# Mutating a minibinder against Ycf54

The target is Ycf54 from Bangiopsis subsimplex.

Target sequence: MFMKMYYILASKQFLLQEEPVEEILRERLNYYKDNNLSIDFWLVQNLNLLQTPELLQSAYNLVKDPAIIISTNIHFIDWLKLRLQYVKTGSLNSVDPSILKELNSK

Starting binder sequence: HNEEEEEKEEEEEEKRNETKKFKEYLKAIDEVLKEIEVSPELKERFKKEFERLKKEVEETKKKGSLEDHKRVLQELIEFFKKILKAKQ

Folding the sequences together gives this model.
């Protein structure tokens, strides 16, 4: 059984080192924690975890050192895209749910 | 016992999933190497490394553990990333 996930693609520098991005993600996590919501978004630095050659090719064609923010929640990704400007978005249509264990362990 | 049989079935299913990914990556690598614009010496080194990886995939499919399957897939992914970076 496979699931659909949505992502924002940009450089590691942009996603990990820009103060607005870090602050936005932290505030969102705090909201989830305060409301007992299950985490449904992740910052992924090691794209090997997603194991899709098409994503890797797209990412490395775009930037030298890519990372992604991935989620099952399309509305979060759309909202985040509006705030971050100049990022690329996409989707993965056949993600194995087992990836969630690896994503949550980090 | 039932827990042992369930674990073996899950492991074999994961091996089949990993083997499917081997095929996807082998195809993607082959396509990039055909079109890559690097020095002839570097292209030849990439082709030799790719041949080694293909042999390792075949050995892993025949008698590899699940851990071997995961390790070999990571090697394929890392090689793919290497040739993509060289293409830039």
């Amino acid at each position: 059984m496979f699931m659909k996930m949505y992502y924002i693609l940009a450089s590691k520098q942009f996603l990990l080192q820009e103060e607005p991005v870090e602050e936005i993600l932290r505030e969102r996590l705090n909201y989830y924690k305060d409301n007992n919501l299950s985490i449904d978004f992740w910052l992924v630095q090691n794209l090997n975890l997603l194991q899709t050659p098409e994503l890797l090719q797209s990412a490395y064609n775009l930037v030298k050192d890519p990372a992604i923010i991935i989620s099952t929640n399309i509305h979060f990704i759309d909202w985040l895209k509006l705030r971050l400007q100049y990022v690329k978005t996409g989707s993965l249509n056949s993600v194995d749910p087992s990836i969630l264990k690896e994503l949550n362990s980090k | 016992h039932n827990e042992e049989e369930e674990e073996k079935e899950e492991e074999e299913e994961e091996k089949r999933n990993e083997t499917k990914k081997f095929k996807e990556y082998l195809k993607a690598i082959d396509e990039v190497l055909k079109e890559i614009e690097v020095s002839p010496e570097l292209k030849e080194r990439f082709k030799k490394e790719f041949e080694r990886l293909k042999k390792e995939v075949e050995e892993t499919k025949k008698k590899g553990s699940l851990e071997d399957h995961k390790r070999v897939l990571q090697e394929l992914i890392e090689f793919f990333k290497k040739i993509l970076k060289a293409k830039q």

All structures and outcomes described here come from computation, and none has been measured in the lab.

## Methionine at 14, serine at 24

The first design puts methionine in place of Glu14 and serine in place of Glu24, both in the binder's first helix. Glu14 has no lasting contact with the target, and Glu24 only grazes the target's Pro53.

Predicted affinity is essentially unchanged, so the starting design remains the running best. Met14 finds no steady partner and Ser24 still just brushes Pro53, suggesting that neither glutamate contributes much.

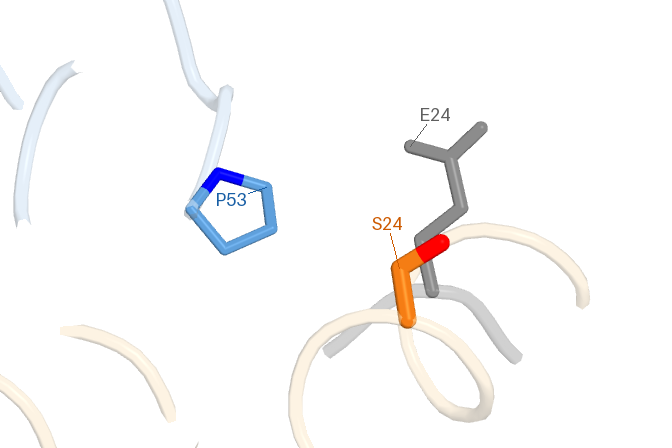
Serine in place of Glu24 near Pro53, with the old side chain in gray, the new one in orange and target residues in blue. Throughout, dashed lines are the polar contacts of just the one model drawn; a bond that most other predictions lack is treated as absent in the text.

## Glutamine at 84, aspartate at 85

In the binder's third helix, glutamine goes in place of Leu84 and aspartate in place of Lys85. Leu84 lies against the target's Gln57 and Tyr60, and Lys85 also rests on Tyr60.

Predicted affinity falls sharply, and the binder has no reliable placement on the target. Both mutations reduce the nonpolar surface available to the tyrosine ring, a plausible cost, though either could be responsible.

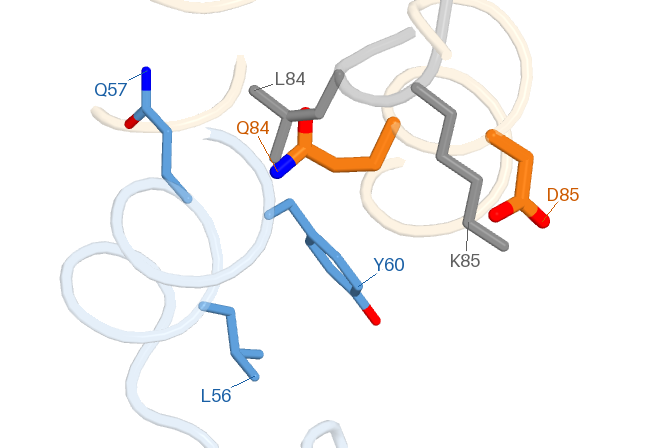
Glutamine at 84 and aspartate at 85, with the target's Leu56, Gln57 and Tyr60.

## Methionine at 80, tyrosine at 84

This design has methionine in place of Phe80 and tyrosine in place of Leu84. Phe80 covers the target's Pro53, Leu56 and Gln57, next to Leu84's patch on Gln57 and Tyr60.

The pair is predicted to weaken binding greatly, leaving the complex uncertain. Methionine lacks a flat ring to lay against proline, and tyrosine may be too bulky at 84.

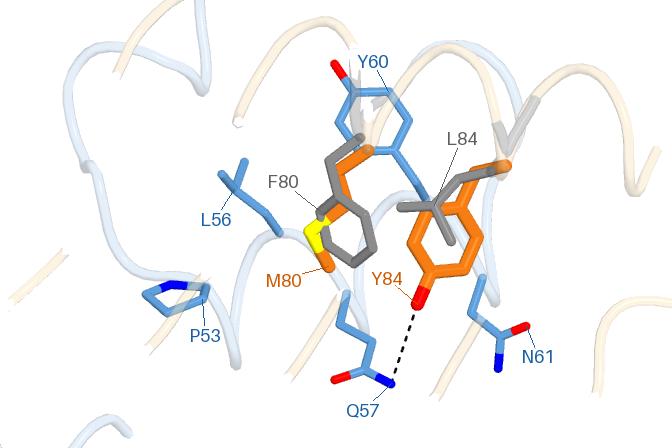
Methionine at 80 and tyrosine at 84, with the target's Pro53, Leu56, Gln57, Tyr60 and Asn61.

## Isoleucine at 28

Next comes isoleucine in place of Ala28, a first-helix residue that barely reaches the target's Pro53.

This mutation is expected to reduce affinity, and no dependable binding position emerges. There may be too little room beside the proline for a branched side chain.

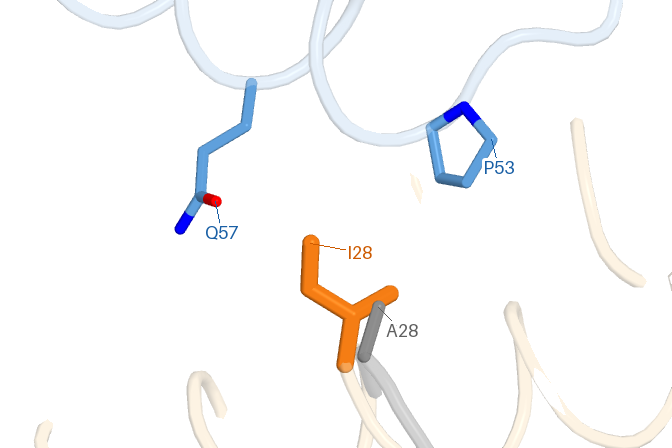
Isoleucine in place of Ala28, near the target's Pro53 and Gln57.

## Tryptophan at 80

Here the only mutation is tryptophan in place of Phe80, the ring over the target's Pro53, Leu56 and Gln57.

Predicted affinity falls steeply, and the binder's placement becomes unclear. Being aromatic is apparently not enough: the larger double ring probably fits poorly where phenylalanine sits.

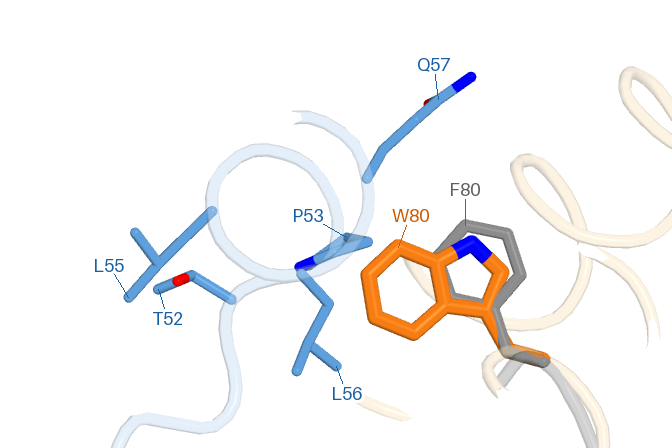
Tryptophan at 80, overlaid on the earlier complex with the target's Thr52, Pro53, Leu55, Leu56 and Gln57.

## Methionine at 84, tyrosine at 87

The binder takes methionine in place of Leu84 and tyrosine in place of Lys87. Leu84 contacts the target's Gln57 and Tyr60, while Lys87 only skims Gln57.

A large fall in affinity is predicted, with no trustworthy arrangement of the two proteins. Flexible methionine may pack less snugly than leucine, or the new ring may crowd the target.

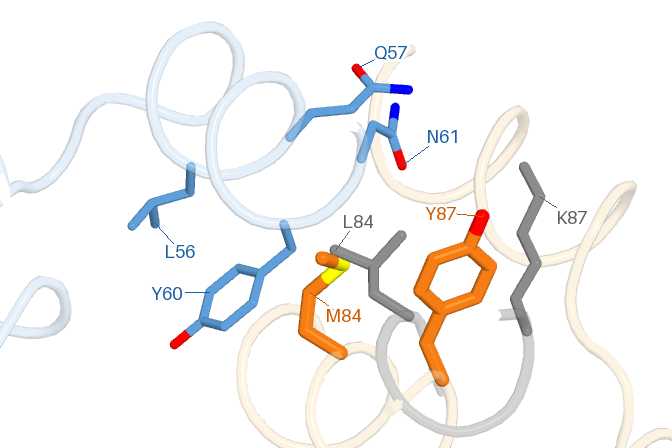
Methionine at 84 and tyrosine at 87, with the target's Leu56, Gln57, Tyr60 and Asn61.

## Methionine at 14, valine at 81

This design pairs methionine in place of Glu14, which has no steady target partner, with valine in place of Lys81. That third-helix lysine hydrogen-bonds to the target's Asn48 and leans on Tyr60.

Predicted affinity rises, and both mutations enter the running best. Val81 packs against Leu56 and Tyr60, while Met14 stays uninvolved. The binder's Tyr25 gains a hydrogen bond to the backbone of the target's Gln51, but binder positions 74, 78 and 81 all lose theirs to Asn48.

Valine is the likelier contributor, although it is not tested alone. Covering nonpolar surface may be worth more here than hydrogen bonds that compete with water.

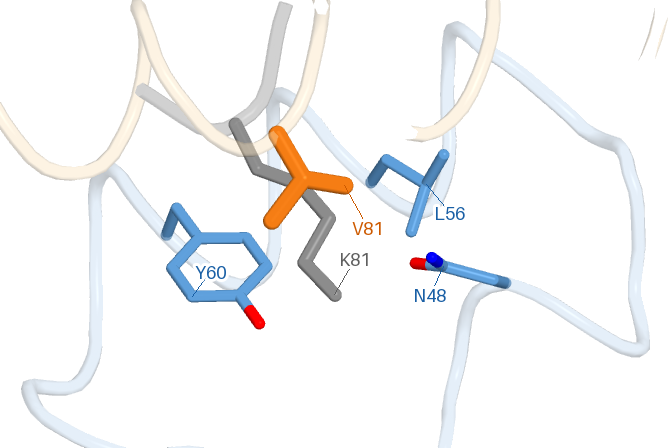
Valine in place of Lys81, with the target's Asn48, Leu56 and Tyr60.

## Phenylalanine at 24, valine at 73

Now phenylalanine goes in place of Glu24 and valine in place of the third helix's Leu73. The old residues only brush the target, at Pro53 and Gln51 respectively.

Binding is predicted to weaken severely, and the complex is poorly defined. Such faint contacts do not explain the loss, though shortening Leu73 might disturb the binder's own packing.

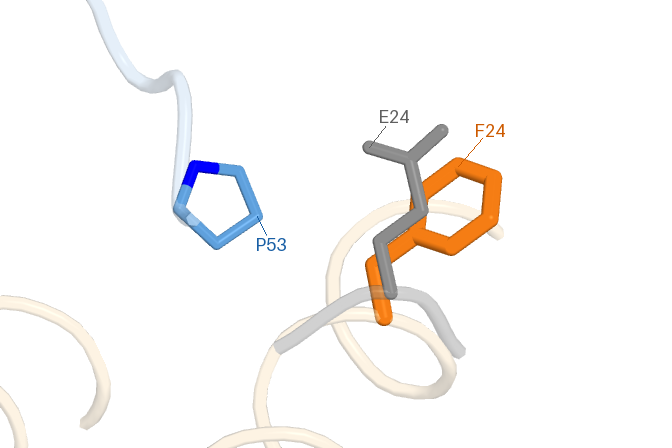
Phenylalanine in place of Glu24, beside the target's Pro53.

## Tyrosine at 78, glutamate at 85

The mutations are tyrosine in place of Glu78 and glutamate in place of Lys85. In the running best, Glu78 hardly touches the target's Asn48, and Lys85 lies on Tyr60.

Together they are expected to reduce affinity, so neither is kept. Tyr78 packs against Asn48, Glu85 still meets Tyr60, and the binder's Gln88 joins it there. The added contacts leave the decline unexplained, but lysine's positive charge may suit the aromatic ring better than glutamate's negative one.

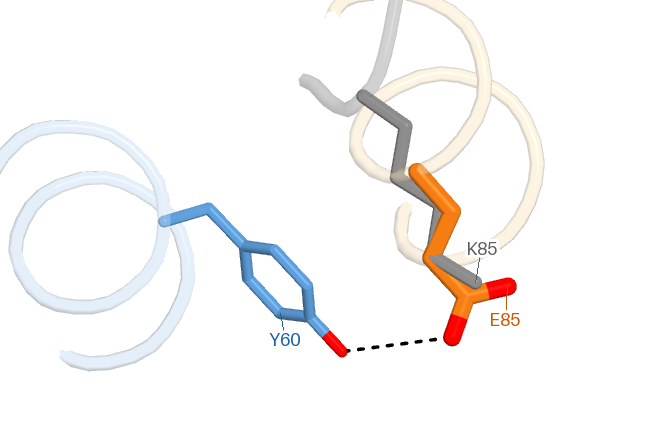
Glutamate in place of Lys85, beside the target's Tyr60.

## Leucine at 85, arginine at 87

This design carries leucine in place of Lys85, which rests on the target's Tyr60, and arginine in place of Lys87, now just grazing the target's Asn61.

Predicted affinity falls. Leu85 reaches Tyr60 and Lys64, and Arg87 hydrogen-bonds to Asn61. However, the binder's Leu84 loses touch with the target's Leu56, and Gln88 loses a hydrogen bond to the backbone of the target's Val63. Gains at the edge may come at the expense of more useful contacts.

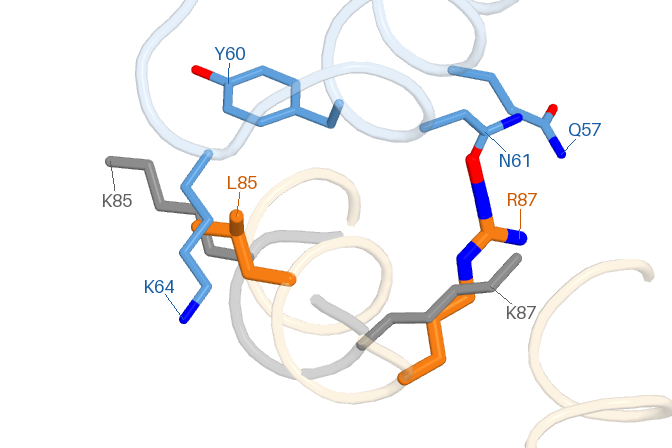
Leucine at 85 and arginine at 87, with the target's Gln57, Tyr60, Asn61 and Lys64.

## Phenylalanine at 25, valine at 84

Next are phenylalanine in place of Tyr25 and valine in place of Leu84. Tyr25, in the first helix, hydrogen-bonds to the backbone of the target's Gln51 and Thr52 and packs against Gln51, Pro53 and Leu56. Leu84 touches the target's Leu56, Gln57 and Tyr60.

The pair is expected to enhance affinity, making this the running best. Phe25 gives up the hydrogen bonds but lies against all four of tyrosine's partners. The binder's Lys21 shifts its hydrogen bond from Gln51's side chain to its backbone, and Ala28 settles against Pro53. Removing the hydroxyl may let the helix nestle closer.

Val84, meanwhile, reaches only Gln57, and Gln88's bond to the target's Val63 disappears.

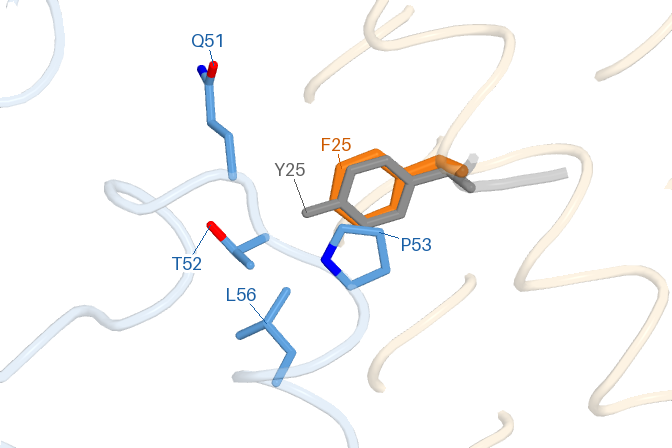
Phenylalanine in place of Tyr25, with the target's Gln51, Thr52, Pro53 and Leu56.

## Tyrosine at 24, alanine at 80

The binder receives tyrosine in place of Glu24 and alanine in place of Phe80. Glu24 skims the target's Gln51 and Pro53, while Phe80 covers Pro53, Leu56 and Gln57.

Predicted affinity falls a long way, and the binder has no convincing placement. Alanine would leave a hollow where the ring was, though the bulk added at 24 could also matter.

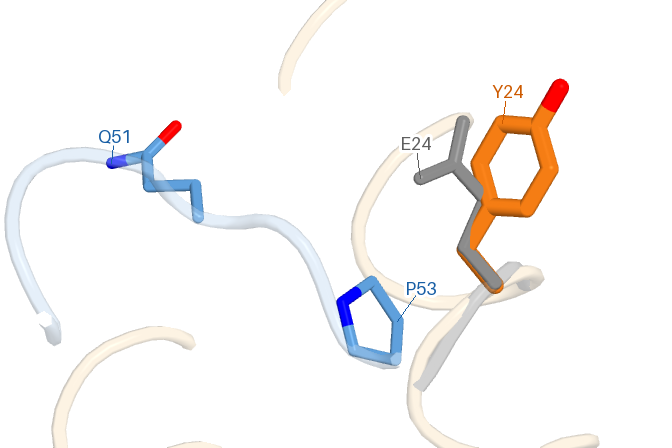
Tyrosine at 24, overlaid on the earlier complex with the target's Gln51 and Pro53.

## Leucine at 84

This design puts leucine in place of Val84, whose only target partner is Gln57.

The reversal is predicted to strengthen binding and becomes the running best. Leu84 again spans the target's Leu56, Gln57 and Tyr60, and Gln88 recovers its bond to the Val63 backbone. Leucine's longer reach and greater preference for helices probably both help. This also points to Phe25 as the source of the earlier pair's gain.

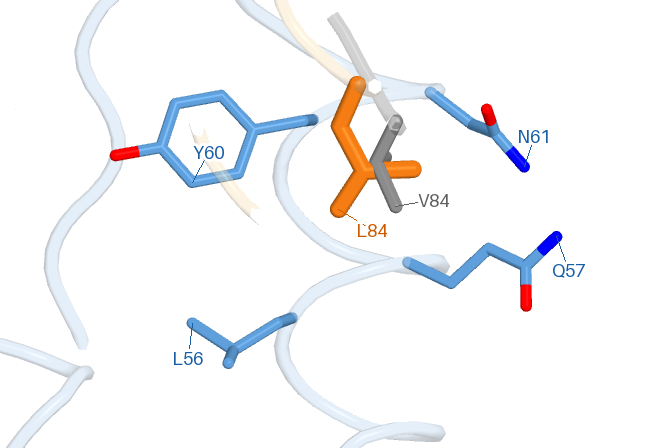
Leucine in place of Val84, with the target's Leu56, Gln57, Tyr60 and Asn61.

## Serine at 24, isoleucine at 28

Here serine goes in place of Glu24 and isoleucine in place of Ala28. Both old residues sit at the fringe of the target's Pro53.

The combination is expected to reduce affinity greatly, and the complex is uncertain. Since Ser24 seemed harmless earlier and Ile28 was unfavorable alone, crowding by isoleucine is the likelier cause.

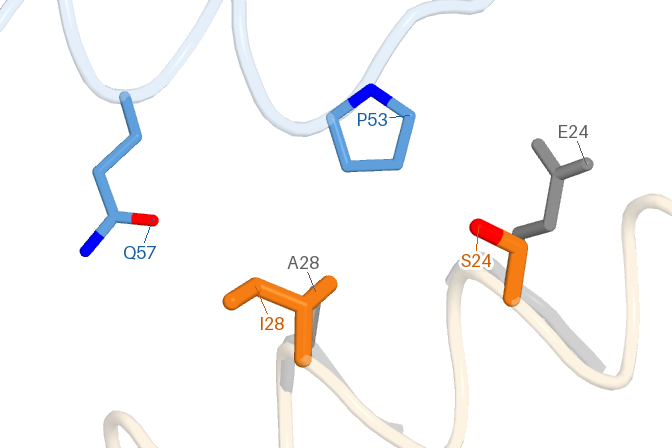
Serine at 24 and isoleucine at 28, overlaid on the earlier complex with the target's Pro53 and Gln57.

## Tyrosine at 25, leucine at 80

This design has tyrosine in place of Phe25 and leucine in place of Phe80. Both rings contact the target's Pro53 and Leu56, and Phe25 also meets Gln51 and Thr52.

Predicted affinity falls markedly. Tyr25 regains its backbone hydrogen bonds but loses Leu56, and the binder's Lys21 switches back to Gln51's side chain. Leu80 keeps both partners, and the binder's Val32 picks up the target's Gln57. Touching the same residues need not mean fitting as well, and both mutations may loosen the packing.

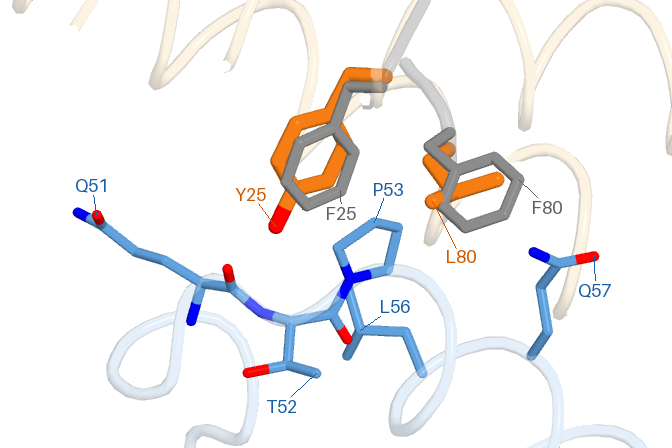
Tyrosine at 25 and leucine at 80, with the target's Gln51, Thr52, Pro53, Leu56 and Gln57.

## Leucine at 21

The mutation is leucine in place of Lys21, a first-helix residue that lies along the target's Gln51 and hydrogen-bonds to its backbone.

Binding is predicted to weaken drastically, with no reliable placement for the binder. Leucine's side chain cannot donate a hydrogen bond, so this target loop probably loses a useful polar partner.

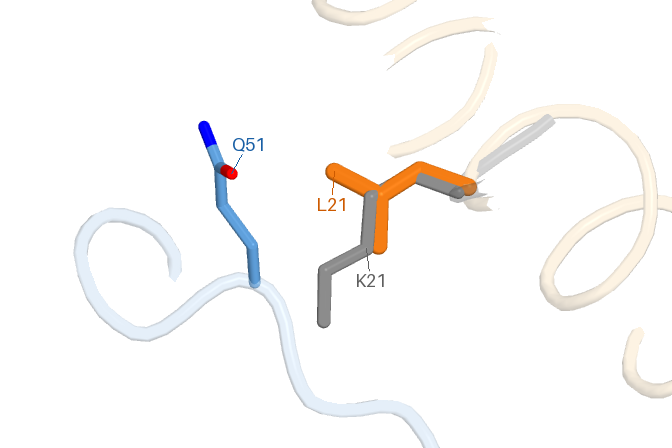
Leucine at 21, overlaid on the earlier complex with the target's Gln51.

## What Ycf54 wants from a binder

The overall best design carries Met14, Phe25 and Val81. Its modelled interface is confident, and its predicted affinity is far above that of the starting design.

Final binder sequence: HNEEEEEKEEEEEMKRNETKKFKEFLKAIDEVLKEIEVSPELKERFKKEFERLKKEVEETKKKGSLEDHKRVLQELIEFFVKILKAKQ

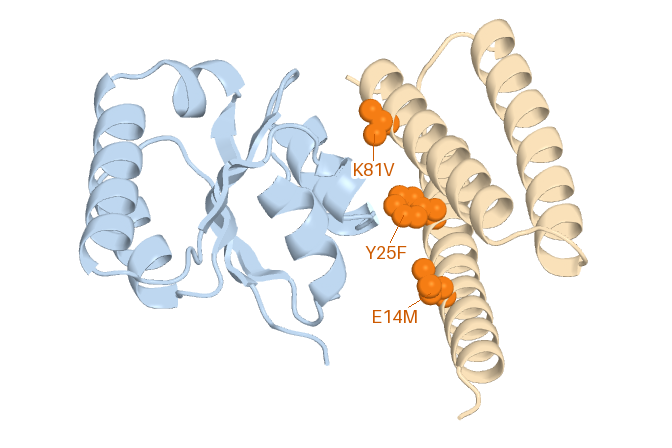
The final complex, with the target in pale blue, the binder in pale orange and side chains that differ from the start as orange spheres.

The predictions favor closely fitted nonpolar side chains over the target's Pro53, Leu56 and Tyr60. On the binder, that means phenylalanine at 25 and 80, leucine at 84 and probably valine at 81. Ile77, never varied, adds packing against the target's Asn48 and Gln51, while Met14 has no evident role.

Around this center, the favored binder keeps polar residues: Lys21 bonding to the target's Gln51 backbone, Lys85 lying on Tyr60, and Gln88 bonding to the backbone of Tyr60 and Val63.

The predictions argue against tryptophan at 80, isoleucine at 28, leucine at 21 and shortening Leu84 to valine. Smaller side chains at 80, rings at 24 and replacements for Lys85 also fare poorly, though these appear only alongside other mutations. Extra contacts at the rim do not by themselves raise predicted affinity.